The target was the ComK protein of Pectinatus.

Target sequence: MEIIRDRDIAAILPRYTCYGDRTVIIDAEGHESAYSLKPATLLAKIGSRNCKDLRLLRIWARKYTYQRLWIPLGFSWELVLIPMRVRDSKINGDTTIGYFNFVYINRLEQEDSQVCIIMENGLKFPILWGLTTVRKHLKDAMLLHSMLTHNLDDMLWSRLHRATGLHLTSKK

Starting antibody Fv, numbered sequentially along each chain: VH: EVQLVESGGGLVKPGGSLKLSCAASGFTFSYSWMSWVRQSPEKRLEWVATISADDGETYYPDSVKGRFTISRDNAKNTLYLQMSSLRSDDTAIYYCTRETILQDALDYWGQGTILTVSS VL: DIVVTQSPKFMSTSAGDRVSITCKARQDVGDFLNWYQQKPGQSPKLLIYRASNRHTGVPDRFTGSGSGTDFTLTISSVQSEDVADYFCQQAKNPRRTFGAGTKLELK

Backbone model:
Amino acid sequence: MEIIRDRDIAAILPRYTCYGDRTVIIDAEGHESAYSLKPATLLAKIGSRNCKDLRLLRIWARKYTYQRLWIPLGFSWELVLIPMRVRDSKINGDTTIGYFNFVYINRLEQEDSQVCIIMENGLKFPILWGLTTVRKHLKDAMLLHSMLTHNLDDMLWSRLHRATGLHLTSKK
Amino acid sequence: EVQLVESGGGLVKPGGSLKLSCAASGFTFSYSWMSWVRQSPEKRLEWVATISADDGETYYPDSVKGRFTISRDNAKNTLYLQMSSLRSDDTAIYYCTRETILQDALDYWGQGTILTVSS
Amino acid sequence: DIVVTQSPKFMSTSAGDRVSITCKARQDVGDFLNWYQQKPGQSPKLLIYRASNRHTGVPDRFTGSGSGTDFTLTISSVQSEDVADYFCQQAKNPRRTFGAGTKLELK
Repeated sequence: MEIIRDRDIAAILPRYTCYGDRTVIIDAEGHESAYSLKPATLLAKIGSRNCKDLRLLRIWARKYTYQRLWIPLGFSWELVLIPMRVRDSKINGDTTIGYFNFVYINRLEQEDSQVCIIMENGLKFPILWGLTTVRKHLKDAMLLHSMLTHNLDDMLWSRLHRATGLHLTSKK
Repeated sequence: EVQLVESGGGLVKPGGSLKLSCAASGFTFSYSWMSWVRQSPEKRLEWVATISADDGETYYPDSVKGRFTISRDNAKNTLYLQMSSLRSDDTAIYYCTRETILQDALDYWGQGTILTVSS
Repeated sequence: DIVVTQSPKFMSTSAGDRVSITCKARQDVGDFLNWYQQKPGQSPKLLIYRASNRHTGVPDRFTGSGSGTDFTLTISSVQSEDVADYFCQQAKNPRRTFGAGTKLELK
């Protein structure tokens, strides 16, 4: 099974379809890829290909965030996934949470009490939370993204120096 | 610039077999669910097969189940429909189509390839 | 299978007229109903998805409405390029079914 690259992921959404409940990944250009797997399973697979455990990611994120539930998942500086309520469930136990990559969020809009996330690709997604709640989750994601950007630079430099002279330009 | 180009249609006797191909370009084929839809000489549209992108699950109506097999080769960006035990009422234009799960629809259709089943 | 019935089967109209095509499902399909346009000599193209949403590039004169069992496609001012067959399609479950089609012609 092929999952699109981390840097190409804009959103991961649960969708009720004629084939049942599916997960759709929207890329940075607005194209879709659809999966039989639930969002949580896809997140775990993304974690595994980054050599990261979701539980540990959440523990790390709690050091820097105010929320204890629906904490952003900071996989890398290219992929900071913000959980948002995107639908009502049809069946008890169905997930209502979609994930938006902070890197690709353009802005929030609100019309008639309906909050929407506007993505850099122009797509618009209604969110079933109030503006204050959505802003709190965005602030948490912004902080995590800042920490990942800072930590990545520091960690890469430190590791390269300890590995005794690996030329920095040969690393990606 | 999504393009879907079907091929492999022709004249076949009842009971015969034929394999259709659909060459895809302009999108990431391996991410897309794909379907075949046929149109009879009376212009009636009928869905005949779907294949998922991620796990290769297939779906068929009872009218073709057991006789038709949809498959894909993601390395070649090609969708296939293997048809066997053909009947005269399988005569149709066969369209390769792309699914959009977000919209619950068939958002792109090829130009079609003609299958005629006749003695 | 969920049967969908279109009416009328045939329609002859003048440019600029408002026309409506109906689609009735025998079972509640929610908003899972799509409309396709097939111009002479061409393959079908998606017009309306999920009852009322225009596909990319579809002119504003095409409007879809309805839910449950009764659906309507309206063309507010018919143009010469709208001469085509129109098909509804329910997508409530994987066993999608299409209406028999409506042929729109200009006088």

All structures and effects on binding were computed, not measured.

The first round changed VH Tyr31 to Arg and VH Ile101 to His. Tyr31 had rested against target Glu2, Ile4 and Ser33, and Ile101 against target Thr17, Tyr19, Val24 and Ala34. Under these changes, predicted binding was far worse. No reliable pose emerged. Polar histidine may have suited that largely nonpolar patch poorly, although Arg31 could equally have been responsible.

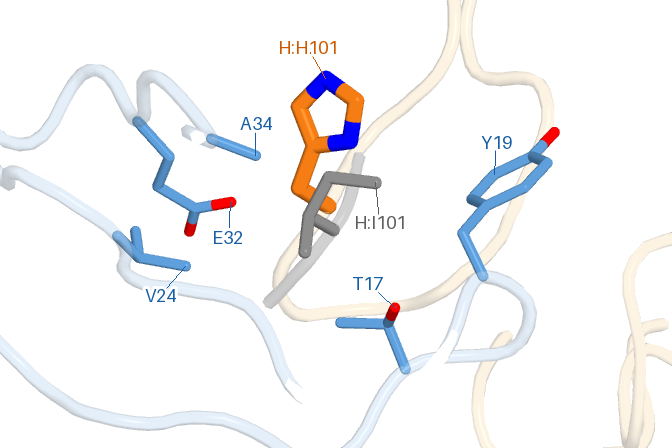
VH Ile101 to His, with the old side chain in gray, the new in orange, and target Thr17, Tyr19, Val24, Glu32 and Ala34 in blue. These views use one predicted model apiece and draw its polar contacts as dashes; only those that persist from model to model count as bonds in the text.

Next came VH Ala53 to Ser and VH Asp55 to Ala. Ala53 had grazed target Ala34, while Asp55 had hydrogen-bonded to target Ser36. With this pair, the binder was predicted to bind more tightly, and it became the incumbent. Ser53 still only grazed Ala34, Ala55 made no lasting contact, and VH Thr50 and Asp54 each lost a hydrogen bond, so the contacts did not explain the gain.

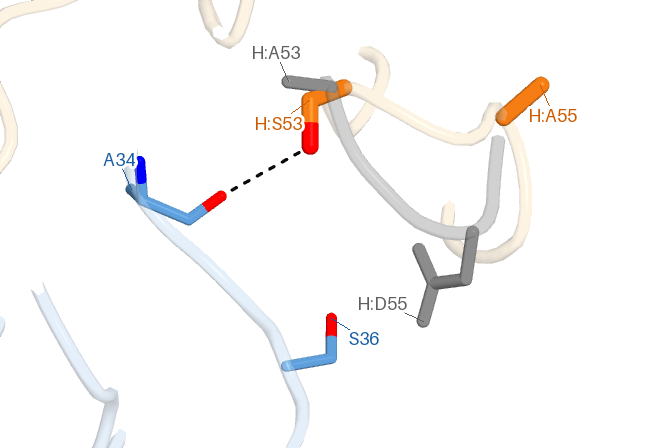
VH Ala53 to Ser and Asp55 to Ala, with target Ala34 and Ser36.

The third round changed only VL Arg96, a hydrogen-bond partner of target Tyr19, to Gln. The modelled complex held together less tightly than the incumbent's. Glutamine kept the bond, so the cost may have lain in losing arginine's charge or reach.

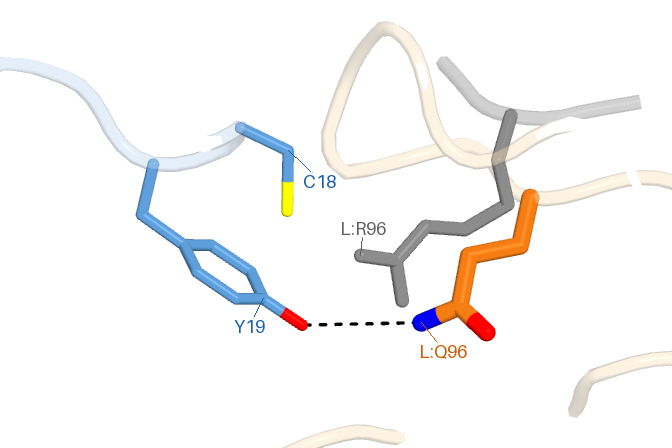
VL Arg96 to Gln, with target Cys18 and Tyr19.

VL Arg96 to Gln was then combined with VH Trp33 to Tyr. The tryptophan had packed against target Tyr19, Arg22 and Ala34. Predicted affinity was compromised. Tyr33 still lay against Tyr19 and Ala34 and now hydrogen-bonded to Arg22, but Gln96 scarcely reached Tyr19. The new bond apparently did not offset the VL change.

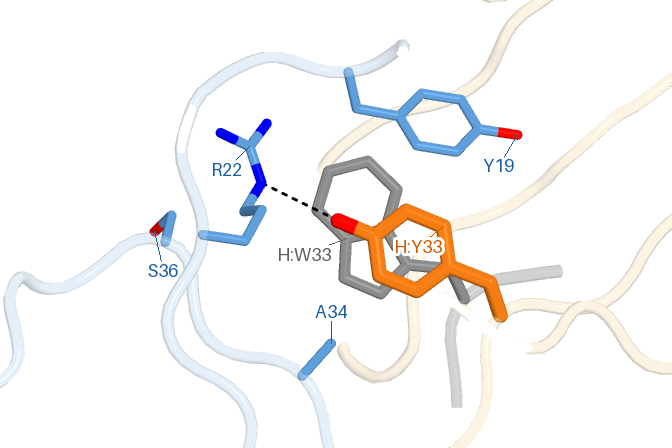
VH Trp33 to Tyr, with target Tyr19, Arg22, Ala34 and Ser36.

Round five paired VL Arg96 to Gln with VL Asn93 to Met, where the asparagine had brushed target Cys18. Under this pairing, computed binding was much worse. Met93 likewise only brushed Cys18, Gln96 bonded to target Tyr19, and VH Asp104 gained a salt bridge to target Arg15. The steeper fall than with Gln96 alone implicated methionine, though the contacts offered no reason.

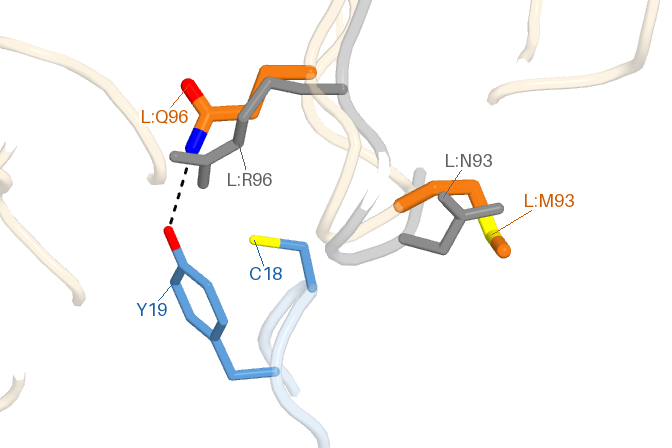
VL Arg96 to Gln and Asn93 to Met, with target Cys18 and Tyr19.

Round six combined VH Trp33 to Tyr and VL Arg96 to Gln with VH Ala55 to Asp and VH Thr100 to Ser. Ala55 had lacked a steady partner, and Thr100 had hydrogen-bonded to target Glu32. With all four, the binder appeared in the model to bind more tightly, and it became the incumbent. Tyr33, Ser100 and Gln96 bonded to target Arg22, Glu32 and Tyr19, respectively. Asp55 lay against target Ser36, and VH Asp54 regained its bond to that residue's backbone. Because the first two changes had lost ground in round four, Asp55, Ser100 or both probably tipped the balance.

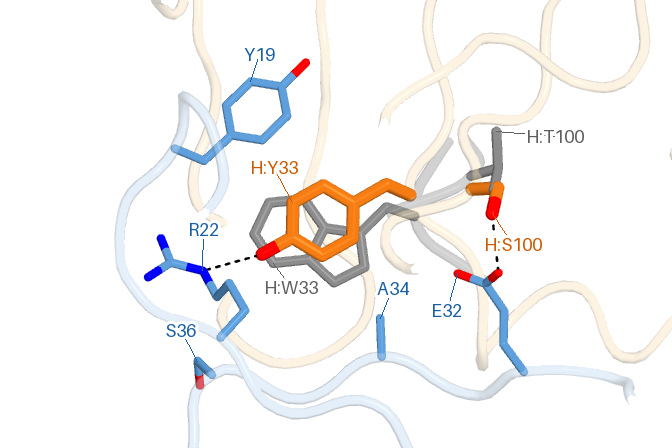
VH Trp33 to Tyr and Thr100 to Ser, with target Tyr19, Arg22, Glu32, Ala34 and Ser36.

VH Ser53 to Tyr and VL Pro94 to Gly followed. Ser53 had by now bonded to the backbone of target Ala34, and Pro94 had leaned on target Cys18. This complex was predicted to be far less tight than the incumbent's. Tyr53 spread across target Met1, Ala34 and Tyr35, and Gly94 formed a backbone bond with Cys18, but VH Asp54 lost its bonds to target Ser36. The bulky ring may have crowded its neighbor, or glycine may have loosened the VL loop.

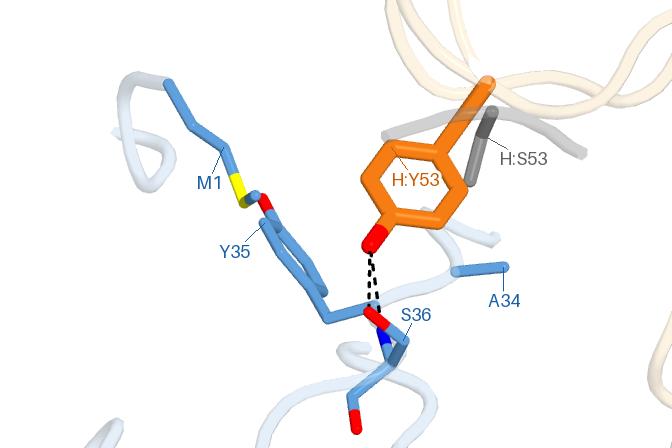
VH Ser53 to Tyr, with target Met1, Ala34, Tyr35 and Ser36.

Round eight changed VH Thr50 to Val and VH Leu102 to Ile. Thr50 had packed against and bonded to target Tyr19, and Leu102 had lain on target Arg15 and Ile26. Predicted affinity fell sharply. Ile102 kept the backbone bonds to target Arg15 and Glu32 and added packing, while Val50, lacking a hydroxyl, could only pack against Tyr19. Either that missing hydroxyl or isoleucine's branching near the backbone could have been costly.

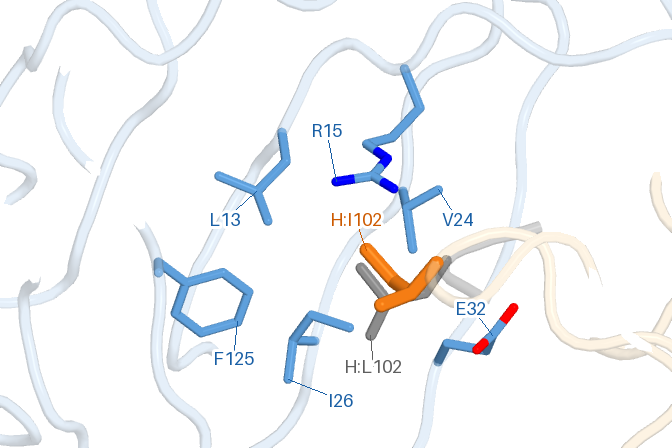
VH Leu102 to Ile, with target Leu13, Arg15, Val24, Ile26, Glu32 and Phe125.

Round nine changed VH Tyr31 to Phe, VH Ser53 to Ile, VH Leu102 to Gln and VL Pro94 to Leu. The old residues had touched, among others, target Glu2, Ala34, Ile26 and Cys18, respectively. Under these changes, modelled binding was far worse. No dependable pose was found. Removing two hydroxyls and making a nonpolar contact polar were plausible causes, but no one change could be blamed.

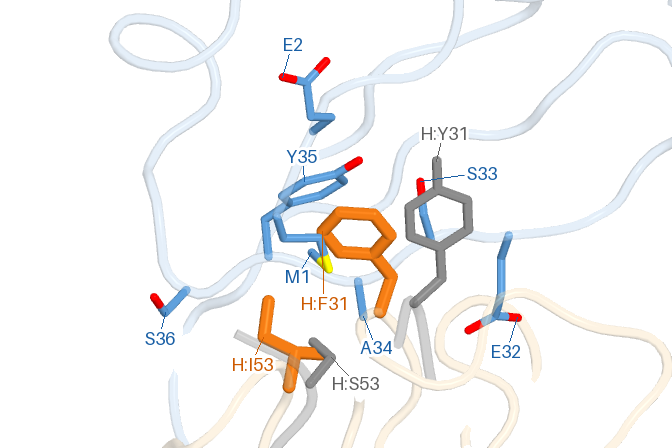
VH Tyr31 to Phe and Ser53 to Ile, overlaid on the earlier design's pose, with target Met1, Glu2 and Glu32 through Ser36.

The tenth round changed VL Arg95, which had no persistent target contact, to Pro. With proline, the binder was expected to bind more tightly, and it became the incumbent. Pro95 made no steady contact either, but neighboring Gln96 now packed against target Cys18, while VH Tyr31 lost a bond to target Glu2. Proline restricts the backbone and may have braced the loop in a useful shape.

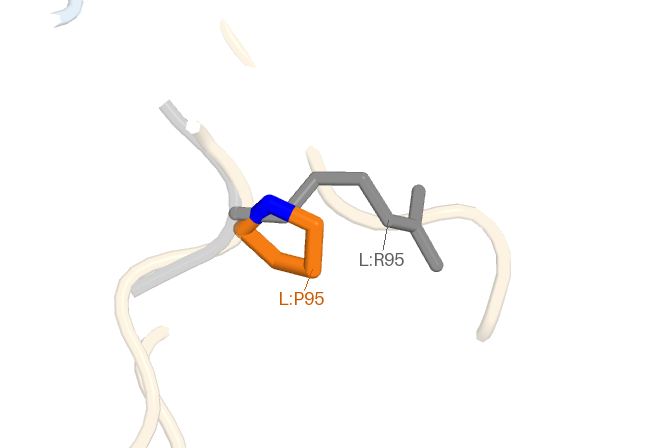
VL Arg95 to Pro, with no target residue near enough to be drawn.

Next came VH Ser35 to Ala, VH Asp54 to Gly, VH Ser100 to Thr and VL Phe32 to Met. Ser35 and Phe32 had grazed target Tyr19 and Tyr16, Asp54 had touched target Met1, Tyr35 and Ser36, and Ser100 had bonded to target Glu32. The complex was predicted to be about as tight as the incumbent's, and the incumbent stayed. Thr100 kept its bond, Met32 still grazed Tyr16, and Ala35 lost contact. Gly54 and VH Asp55 both let go of Ser36, suggesting that those contacts were dispensable here or were compensated.

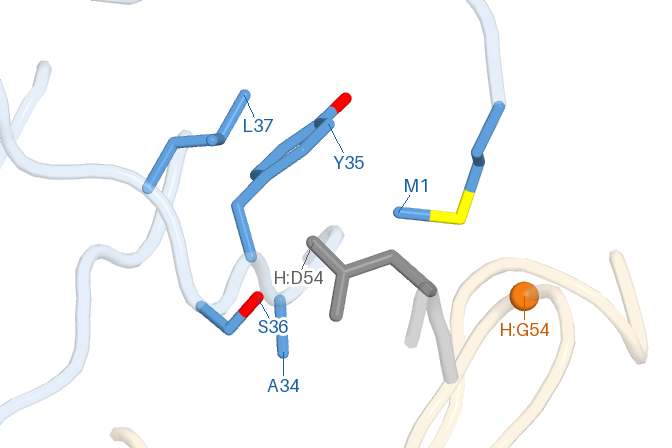
VH Asp54 to Gly, with target Met1, Ala34, Tyr35, Ser36 and Leu37.

Round twelve changed VH Ser53 to Asn, VH Asp54 to Ser, VH Ile101 to Phe and VL Arg50 to Thr. The VH residues had contacted target Ala34, Ser36 and the patch around Val24, respectively, and Arg50 had sat near the like-charged target Arg15. Computed affinity was severely compromised. Asn53 kept the bond to Ala34, Ser54 only brushed target Met1, Phe101 covered the same patch, and Thr50 made no steady contact. Since losing Asp54 had been tolerated in round eleven, the larger residues at 53 and 101 were plausible suspects.

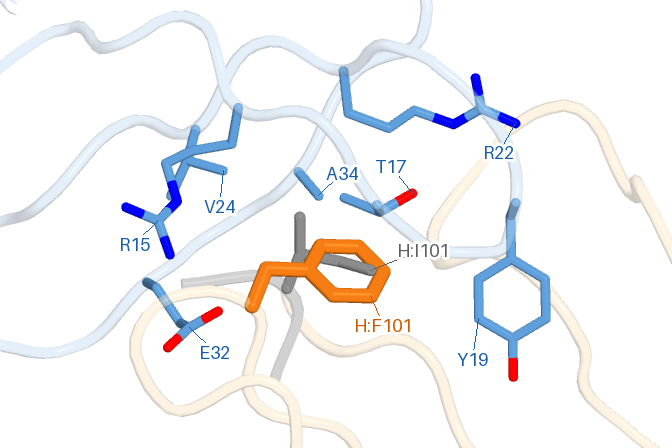
VH Ile101 to Phe, with target Arg15, Thr17, Tyr19, Arg22, Val24, Glu32 and Ala34.

VH Tyr59 to Ser was then tested with VH Ile101 to Tyr. Tyr59 had packed against target Tyr19 and bonded to target Arg22, while Ile101 had occupied the Val24 patch. Under this pair, predicted binding dropped steeply. The model gave no trustworthy pose. Serine was probably too short to replace tyrosine, and a ring at 101 may again have fitted poorly.

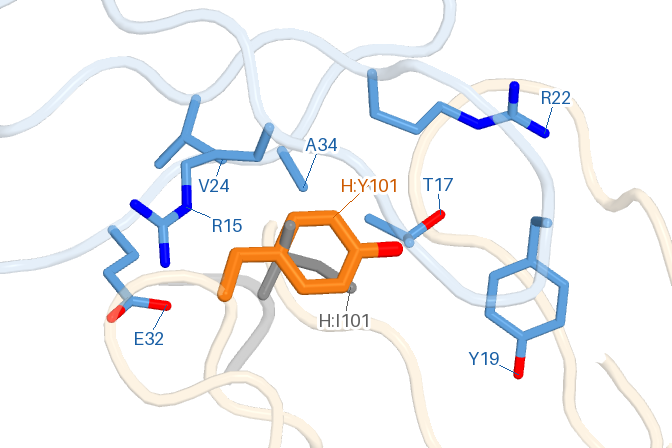
VH Ile101 to Tyr, with target Arg15, Thr17, Tyr19, Arg22, Val24, Glu32 and Ala34.

Round fourteen changed VH Tyr33 to His and VH Asp55 to Gly. Tyr33 had touched target Tyr19, Arg22 and Ala34, and Asp55 had bonded to target Ser36. With these changes, the binder was predicted to bind far less tightly. His33 barely reached Arg22 and Ala34 and left Tyr19, while Gly55 lost contact. As Ser36 contacts had been expendable before, the smaller ring at 33 seemed the likelier cause.

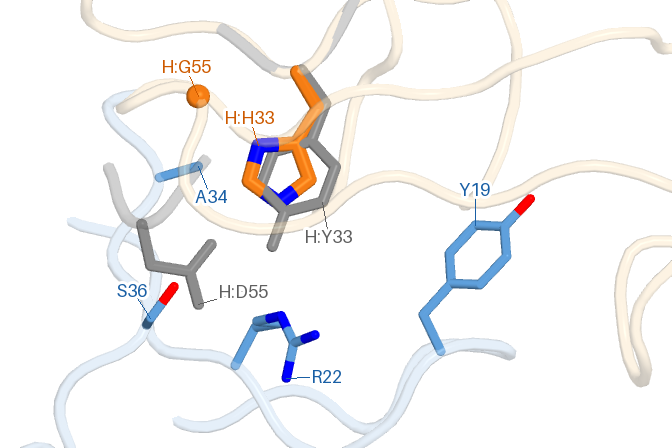
VH Tyr33 to His and Asp55 to Gly, with target Tyr19, Arg22, Ala34 and Ser36.

The best design was therefore that of round ten, with a confidently modelled interface and far better predicted binding than the start. It carried VH Trp33 to Tyr, Ala53 to Ser and Thr100 to Ser, and VL Arg95 to Pro and Arg96 to Gln.

Final sequence: VH: EVQLVESGGGLVKPGGSLKLSCAASGFTFSYSYMSWVRQSPEKRLEWVATISSDDGETYYPDSVKGRFTISRDNAKNTLYLQMSSLRSDDTAIYYCTRESILQDALDYWGQGTILTVSS VL: DIVVTQSPKFMSTSAGDRVSITCKARQDVGDFLNWYQQKPGQSPKLLIYRASNRHTGVPDRFTGSGSGTDFTLTISSVQSEDVADYFCQQAKNPPQTFGAGTKLELK

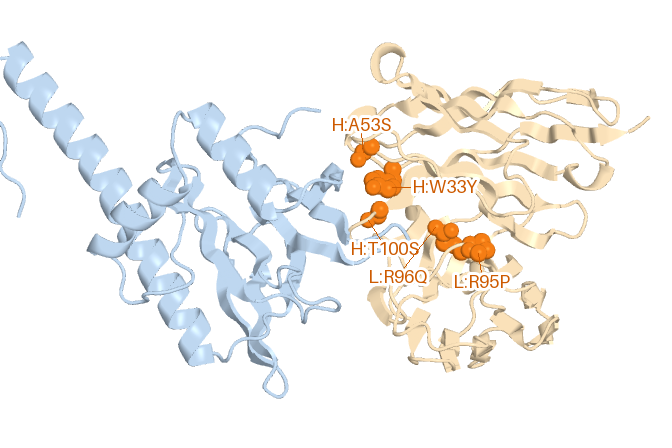
The final complex, with the target in pale blue, the binder in pale orange and side chains differing from the start as orange spheres.

Overall, the predictions favored surrounding target Tyr19 with large aromatic rings at VH 33 and 59, which also bonded to target Arg22, and with hydrogen-bond partners at VH Thr50, VH Glu99 and VL 96, where glutamine succeeded only alongside other changes. They favored aliphatic VH Ile101 and Leu102 over target Val24 and Ile26, with backbone bonds to target Arg15 and Glu32. They also favored VH Tyr31 beside the target's N-terminus, small hydroxyl residues at VH 53 and 100 facing target Ala34 and Glu32, and prolines at VL 94 and 95. Contacts with target Ser36 appeared more negotiable. Rings at VH 101, larger residues at VH 53, shorter ones at VH 33 or 59 and methionine at VL 93 looked best avoided, although each was tested only together with other changes.